Redesigning a helical minibinder against an archaeal zinc-finger protein

The starting design was a 78-residue minibinder built from two helices, and the prediction found no settled way for it to sit on its target, an archaeal Zn-finger protein. All structures and binding outcomes described here were computed, not measured.

Target sequence: MEIYCPTCNKLTDHEIIRIRGKKVKEGIAKCKVCGTVHDFRLEDTKPKEVEVKTIISDVEKSWTENIKLERDRVLRVGEDFWVKEKNLRLKVTAIDCKDGQRRRAAKAEDIDTLWTIRYDRIRVKFSVHRGPITSSHFVWMVPEEYIEVGDVYKFGDLYGVVTKIKTEDGVIDRGRIQAKDAVRVYCRALKRRVGRALEETGETY

Starting binder sequence: SLEEIERLIEELMRQIFDILEILFALEEMIDKAEAKGDDEEVERLERRWEAESERLARVNAMKRRAQEMREELKKALQ

Predicted complex (target, then binder):
Amino acid sequence: MEIYCPTCNKLTDHEIIRIRGKKVKEGIAKCKVCGTVHDFRLEDTKPKEVEVKTIISDVEKSWTENIKLERDRVLRVGEDFWVKEKNLRLKVTAIDCKDGQRRRAAKAEDIDTLWTIRYDRIRVKFSVHRGPITSSHFVWMVPEEYIEVGDVYKFGDLYGVVTKIKTEDGVIDRGRIQAKDAVRVYCRALKRRVGRALEETGETY
Amino acid sequence: SLEEIERLIEELMRQIFDILEILFALEEMIDKAEAKGDDEEVERLERRWEAESERLARVNAMKRRAQEMREELKKALQ
């Protein structure tokens, strides 16, 4: 067994004389190189990483991935993170623990099922008003992407100018916010068609 | 040059606001001309509407491209 020898000042092969302990093993060993008899302590041999069963929702689709996370990492509902090897960004929506309890925070080793949504792009809700008529739309955006009052969006033949943006904290009628903070974007419709070369920006539903 | 991109976006936004003011005014003028039955004035205003709406489309496309460049530059500076 390779153990740090205090005389050799490096890892050397050792003969175990005595060993005890359940989680953290400790005892007495003799270095096979120099013959020094000394105390030793083995660290916890559990893997540094665990695979966490992760359910990923992407609007109408969902699937399961096993995600490698550091054993002691604490995950929290509302947190988002990159899974680089899968090129996915995930936001935690719920945590089901191995003890059968749903918690708002837990260590990766204690998690049975991590519930997430795909978060590398989000669906932002838009309302377009033309007099008394309102239509519902959405735009796929990066969470950090800005939405600014005065922006123009195209939904088929409909053109909407952003007039106000609803957030958790209220409504803004000037300036900008990030897409992740927009509860709903309100637009005023132009009565007539705008330009022939405008790029489609959003969908109606 | 993050500052240069920010100035470009501000200029493009100002142009967009100016064009939108013109378009909203044209909507009102066309409605009034239609109510009077002044077909020549309606046709003239609709040609102006088309010209301004084409300009809005181009300026808006330029603004969106500038916003994309800004986000790419911010990511590169992290």

Each candidate was made from the best design so far, the incumbent, and compared with it. The first put phenylalanine in place of Arg64, on the binder's second helix, and came out behind in the prediction. Neither version docked convincingly, so no contacts could explain the loss.

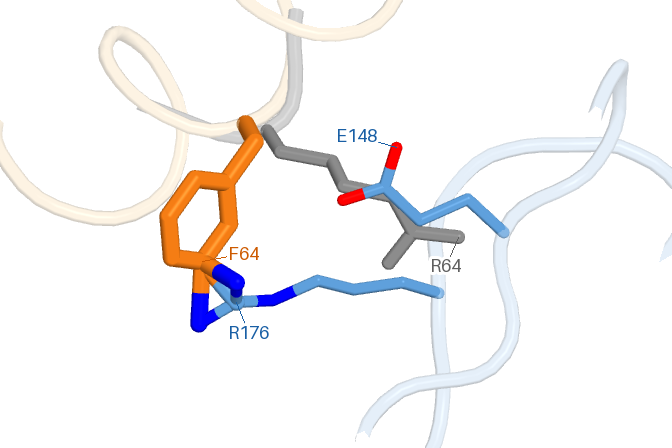
Phenylalanine in place of Arg64 near target Glu148 and Arg176, with the old binder laid onto the new pose, the old side chain gray, the new one orange and target residues blue. Throughout, dashed lines are the polar contacts of just the one model drawn; the text follows the consensus of the predictions, so the two can differ.

Aspartate in place of Phe24, on the first helix, was predicted to be harmful. An aromatic ring gave way to a small acid, but the binder still had no reliable placement from which to read a cause.

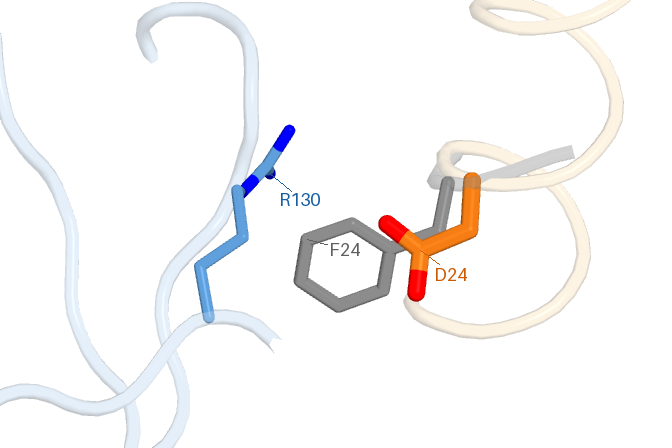
Aspartate in place of Phe24 near target Arg130, with the old binder laid onto the new pose.

With aspartate in place of Glu27, also on the first helix, predicted binding was far stronger, and this candidate became the incumbent. The binder now had a definite seat: its Asp27 formed a salt bridge with target Arg130, lay against Leu190 and hydrogen-bonded to the backbone of Lys191. Aspartate keeps glutamate's charge on a chain one methylene shorter, so the likely advantage was a carboxylate held at a better distance for this basic patch.

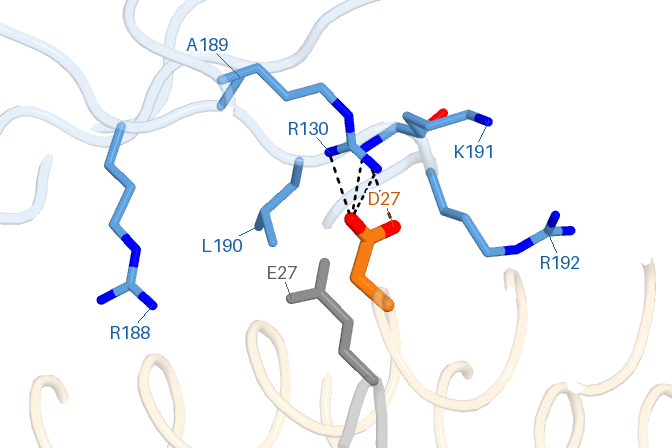
Aspartate in place of Glu27, with target Arg130 and Arg188 through Arg192.

Phenylalanine in place of Leu23 made a poorer predicted binder. The first-helix leucine had only grazed target Leu190 and Val194, whereas the ring rested on Val194. Closer contact brought no benefit, perhaps because the extra bulk disturbed the fit nearby.

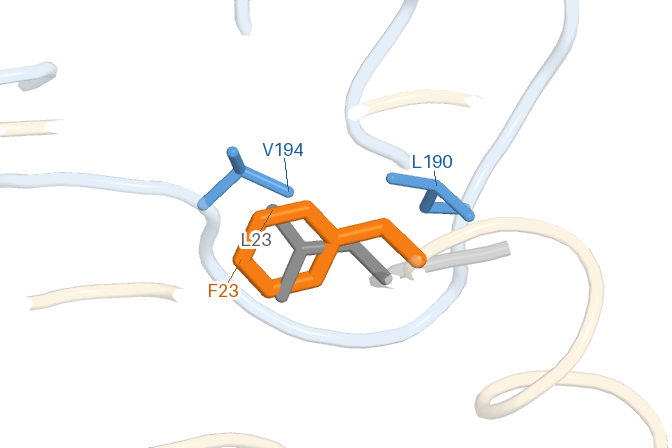
Phenylalanine in place of Leu23, with target Leu190 and Val194.

Tyrosine in place of Phe24 fell far behind in the prediction. The phenylalanine had nestled against target Val161, Arg188 and Leu190, and with tyrosine the binder lost its defined position. The two differ only by a hydroxyl, which this largely nonpolar site probably could not accommodate or satisfy with a hydrogen bond.

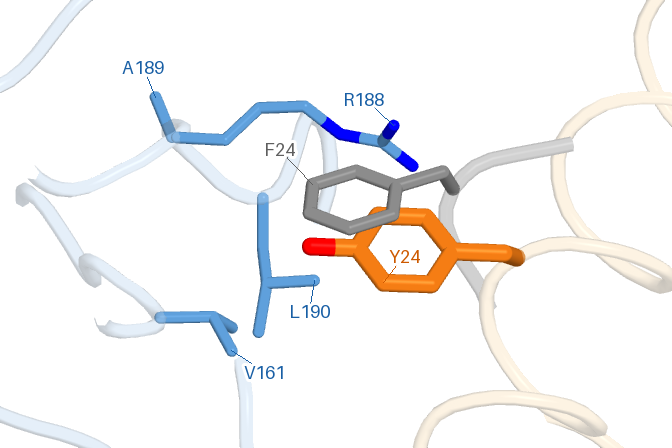
Tyrosine in place of Phe24, with target Val161, Arg188, Ala189 and Leu190.

The next candidate combined phenylalanine in place of Leu23 with tyrosine in place of Trp49, and predicted binding was much weaker. From the second helix, the tryptophan had spanned target Leu190, Arg192, Arg193 and Val194 and hydrogen-bonded to the Arg193 backbone. Tyrosine reached only Arg192, bonding to its backbone, while binder Phe23 met target Leu190 and Val194. Since Phe23 alone had cost less, losing the broad indole probably added to the damage.

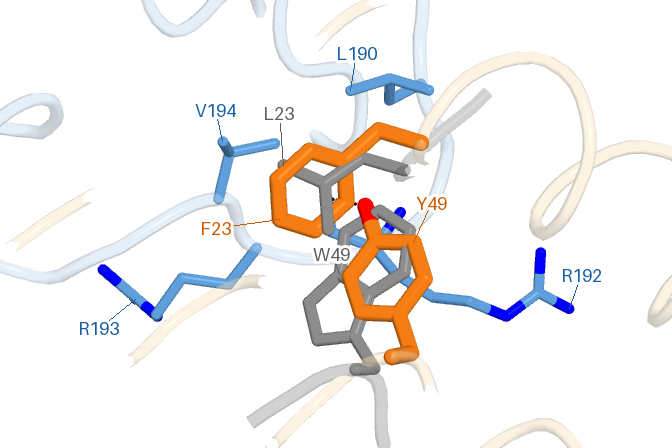
Tyrosine in place of Trp49 and phenylalanine in place of Leu23, with target Leu190 and Arg192 through Val194.

Aspartate in place of Glu50, together with leucine in place of Glu54, was predicted to be harmless but no improvement, and the incumbent stayed. Neither second-helix position had a lasting contact with the target before or after.

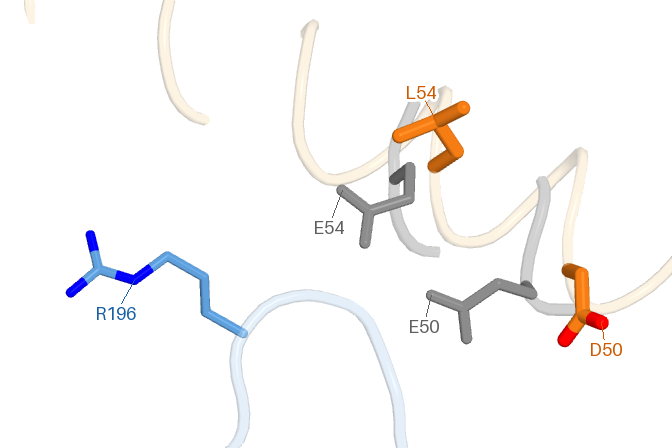
Aspartate in place of Glu50 and leucine in place of Glu54, with target Arg196.

Histidine in place of Ile30 and glutamate in place of Lys63, one on each helix, together weakened predicted binding. The isoleucine had leaned on target Arg192, which histidine hardly reached. The lysine's salt bridge with target Glu148 became a pairing of two acids, and binder Arg64 ended up near another positive charge, target Arg196. This candidate alone could not apportion the blame.

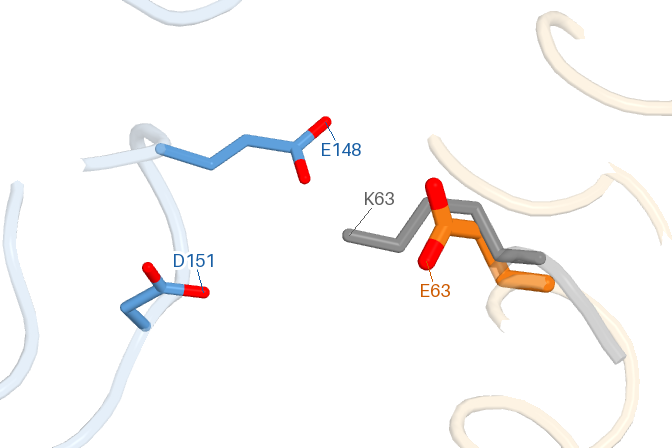
Glutamate in place of Lys63, with target Glu148 and Asp151.

Valine in place of Phe24 gave a much poorer predicted binder, with no dependable placement. Valine is nonpolar but short, and presumably could not span target Val161, Arg188 and Leu190. Taken with the tyrosine result, this suggested that the site needed both the reach of a ring and an unadorned, nonpolar tip.

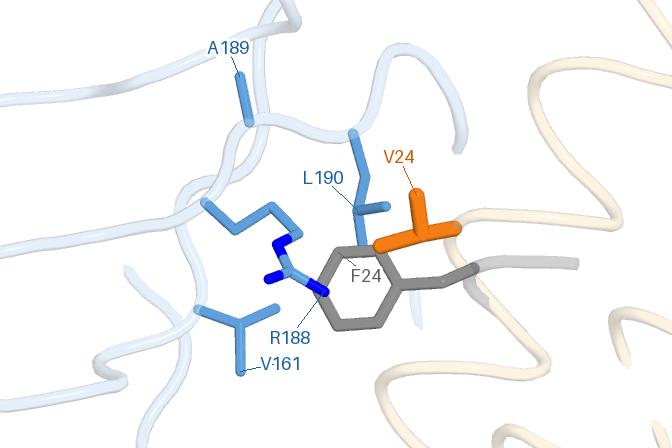
Valine in place of Phe24, with target Val161, Arg188, Ala189 and Leu190.

Aspartate in place of Glu46, on the second helix, left predicted binding about level and was not kept. Neither acid engaged the target steadily. Binder Asp27 lost its hydrogen bond to the backbone of target Lys191, at no evident cost.

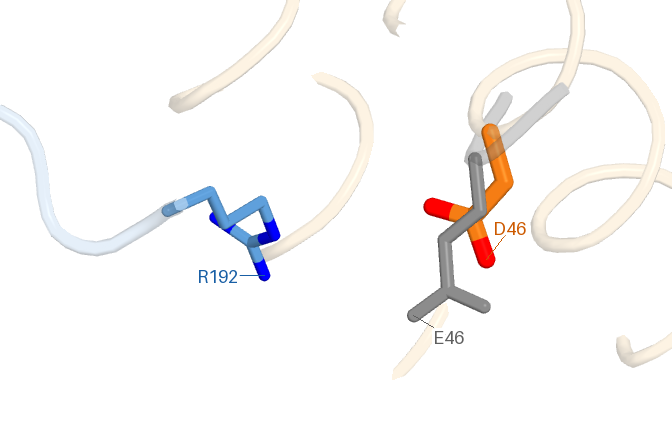
Aspartate in place of Glu46, with target Arg192.

Tryptophan in place of Glu34 was predicted to be very harmful. The first-helix glutamate had only brushed target Arg192, yet the candidate no longer docked convincingly. A bulky neutral ring may have suited this basic loop less than an acid did, though so faint a contact hardly explained so large a loss.

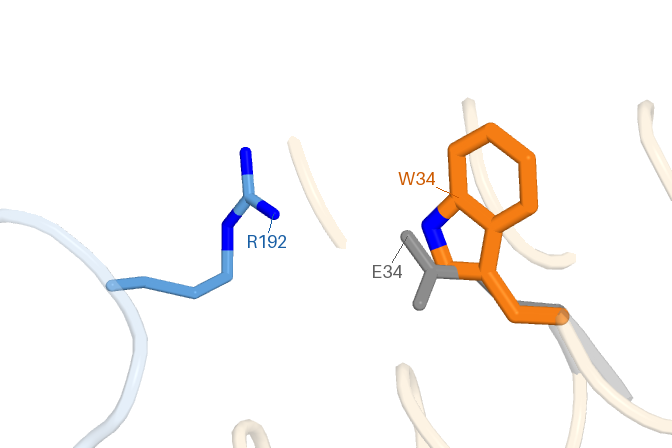
Tryptophan in place of Glu34 near target Arg192, with the candidate laid onto the earlier design's pose.

With lysine in place of Met13, on the first helix, the design came out far behind in the prediction. Methionine had lain against target Glu148. Lysine might have been expected to pair with that acid, but the binder's placement became uncertain, suggesting that uncharged packing mattered more here.

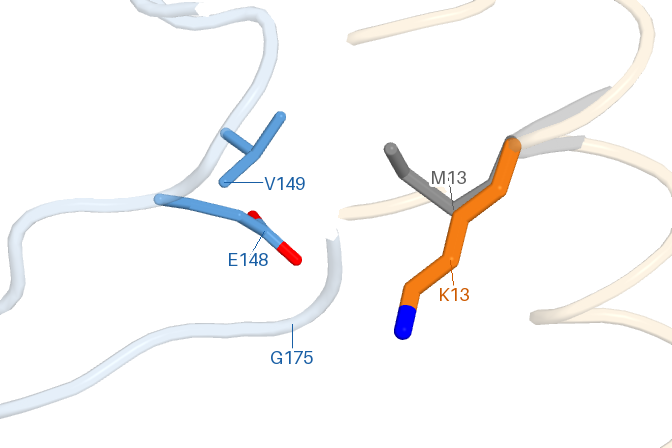
Lysine in place of Met13 near target Glu148, Val149 and Gly175, with the candidate laid onto the earlier design's pose.

Glutamate in place of Lys63, this time alone, made predicted binding weaker. Again the salt bridge with target Glu148 gave way to neighbouring negative charges. The reversal was therefore unfavorable even with binder Ile30 intact, most plausibly through repulsion.

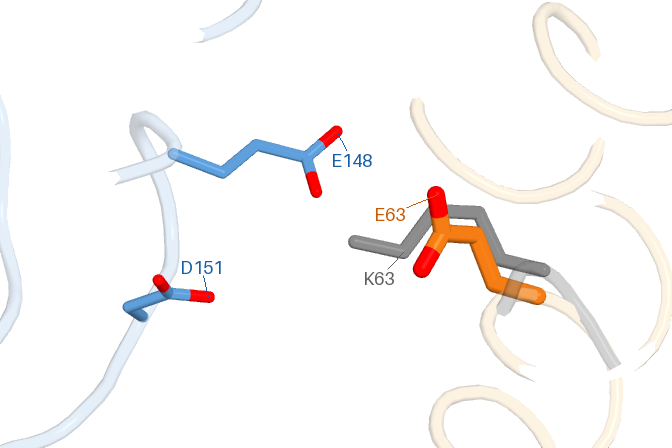
Glutamate in place of Lys63, with target Glu148 and Asp151.

Aspartate in place of Glu71, toward the end of the second helix, came out ahead in the prediction and joined Asp27 in the incumbent. Glutamate had made a salt bridge with target Arg176, while the shorter acid only just reached it. The contacts did not explain the gain.

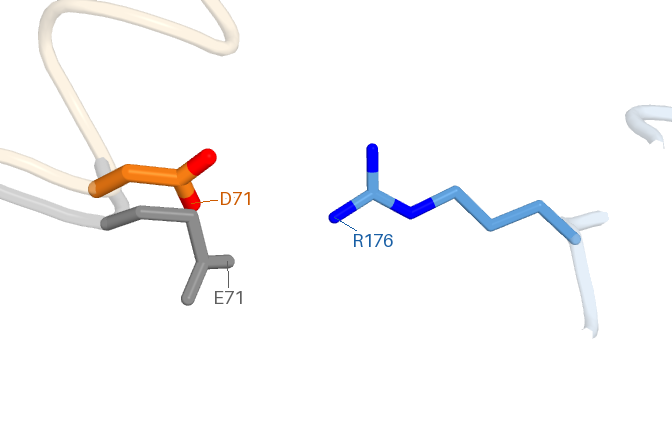
Aspartate in place of Glu71, with target Arg176.

Arginine in place of Lys63, paired with tyrosine in place of Arg64, was predicted to be helpful, and both changes were carried forward. Where lysine had bridged to target Glu148 alone, arginine's broad guanidinium engaged Glu148 and Asp151. Binder Arg64 had lacked a steady partner, whereas tyrosine hydrogen-bonded to target Asp151. Both seemed suited to this acidic patch, and neither could be credited separately.

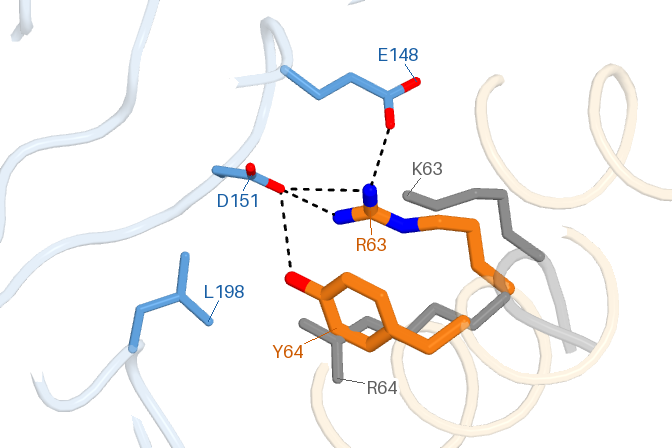
Arginine in place of Lys63 and tyrosine in place of Arg64, with target Glu148, Asp151 and Leu198.

Arginine in place of Gln67, a turn further along, made a far poorer predicted binder. Glutamine's hydrogen bond to target Glu148 became a salt bridge, but the arginine also pressed against target Arg176. That repulsion probably outweighed both this bridge and a new one between binder Glu21 and target Arg188.

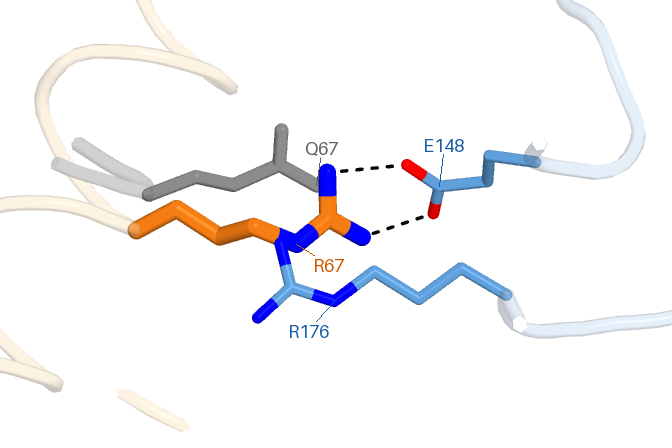
Arginine in place of Gln67, with target Glu148 and Arg176.

When phenylalanine in place of Trp49 accompanied arginine in place of Gln67, predicted binding was far weaker than the incumbent's. The smaller ring kept target Arg192 but lost Leu190 and Arg193, including the backbone hydrogen bond, and binder Arg67 again lay near both Glu148 and Arg176 of the target. Binder Glu21 gained a salt bridge to target Arg188, as did binder Asp27 and Asp31 to Arg130. Meanwhile binder Leu20, Arg63 and Asp71 lost their respective interactions with target Gly150, Asp151 and Arg176. Because Arg67 alone had been so costly, the ring's share was unclear.

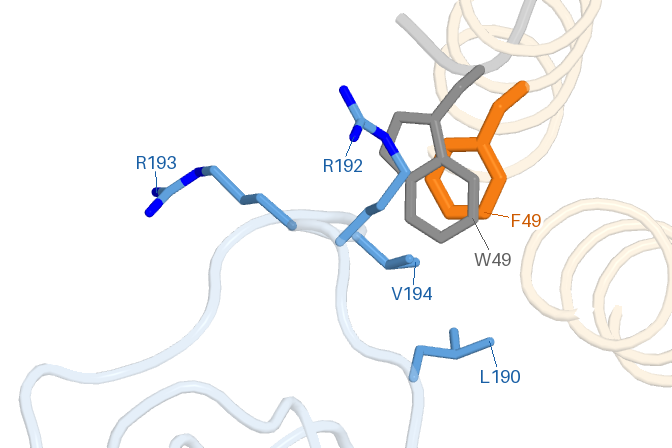
Phenylalanine in place of Trp49, with target Leu190 and Arg192 through Val194.

Arginines in place of both Gln67 and Met69 were predicted to be very harmful. Position 69, on the second helix, had no steady target partner in either form, while binder Arg67 again bridged to target Glu148 close to Arg176. Binder Glu21 and Trp49 picked up target Arg188 and Val194, but binder Leu20 lost its packing with Gly150, and Asp71 its bridge with Arg176. The charge at 67 remained the likeliest cause.

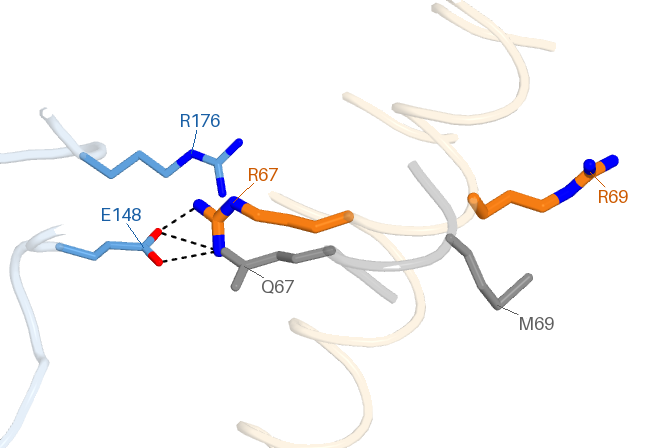
Arginines in place of Gln67 and Met69, with target Glu148 and Arg176.

The best design overall carried aspartate in place of Glu27, arginine in place of Lys63, tyrosine in place of Arg64 and aspartate in place of Glu71. It was a far better predicted binder than the start, with a confidently modelled interface.

Final binder sequence: SLEEIERLIEELMRQIFDILEILFALDEMIDKAEAKGDDEEVERLERRWEAESERLARVNAMRYRAQEMRDELKKALQ

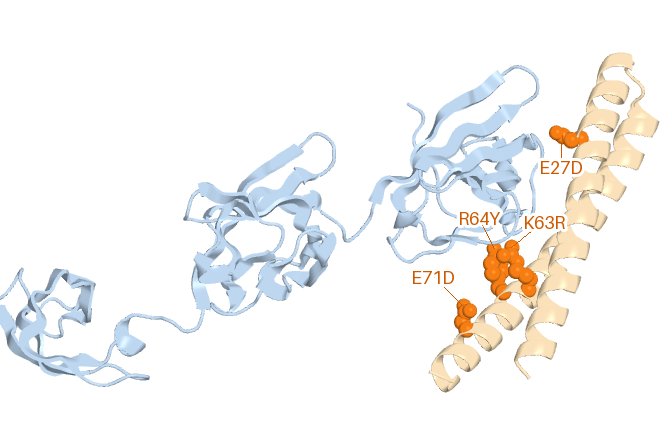
The whole final complex, with the target pale blue, the binder pale orange and the side chains that differ from the start as orange spheres.

The predictions favored a nonpolar stripe along the binder's first helix, formed by Met13, Phe17, Leu20, Leu23 and Phe24, with Phe24 against target Val161, Arg188 and Leu190. At the target's basic loop they favored tryptophan at binder position 49 and a short acid at 27. In the final model, binder Asp27, Asp31 and Glu34 all formed salt bridges with target Arg192. Further along the second helix, they favored a positive charge at 63 and neutral hydrogen-bonding side chains at 64 and 67, facing the patch formed by target Glu148 and Asp151. Aspartate was preferred at 71, where it bridged to target Arg176 in the final model.

The changes to avoid, by the same predictions, were a smaller or more polar residue at binder position 24, a large ring at 23 or 34, lysine at 13, an acid at 63, arginine at 67 and probably a smaller ring at 49. Where the target set an acid beside a base, a neutral hydrogen bond was predicted to serve better than a salt bridge that brought like charges together.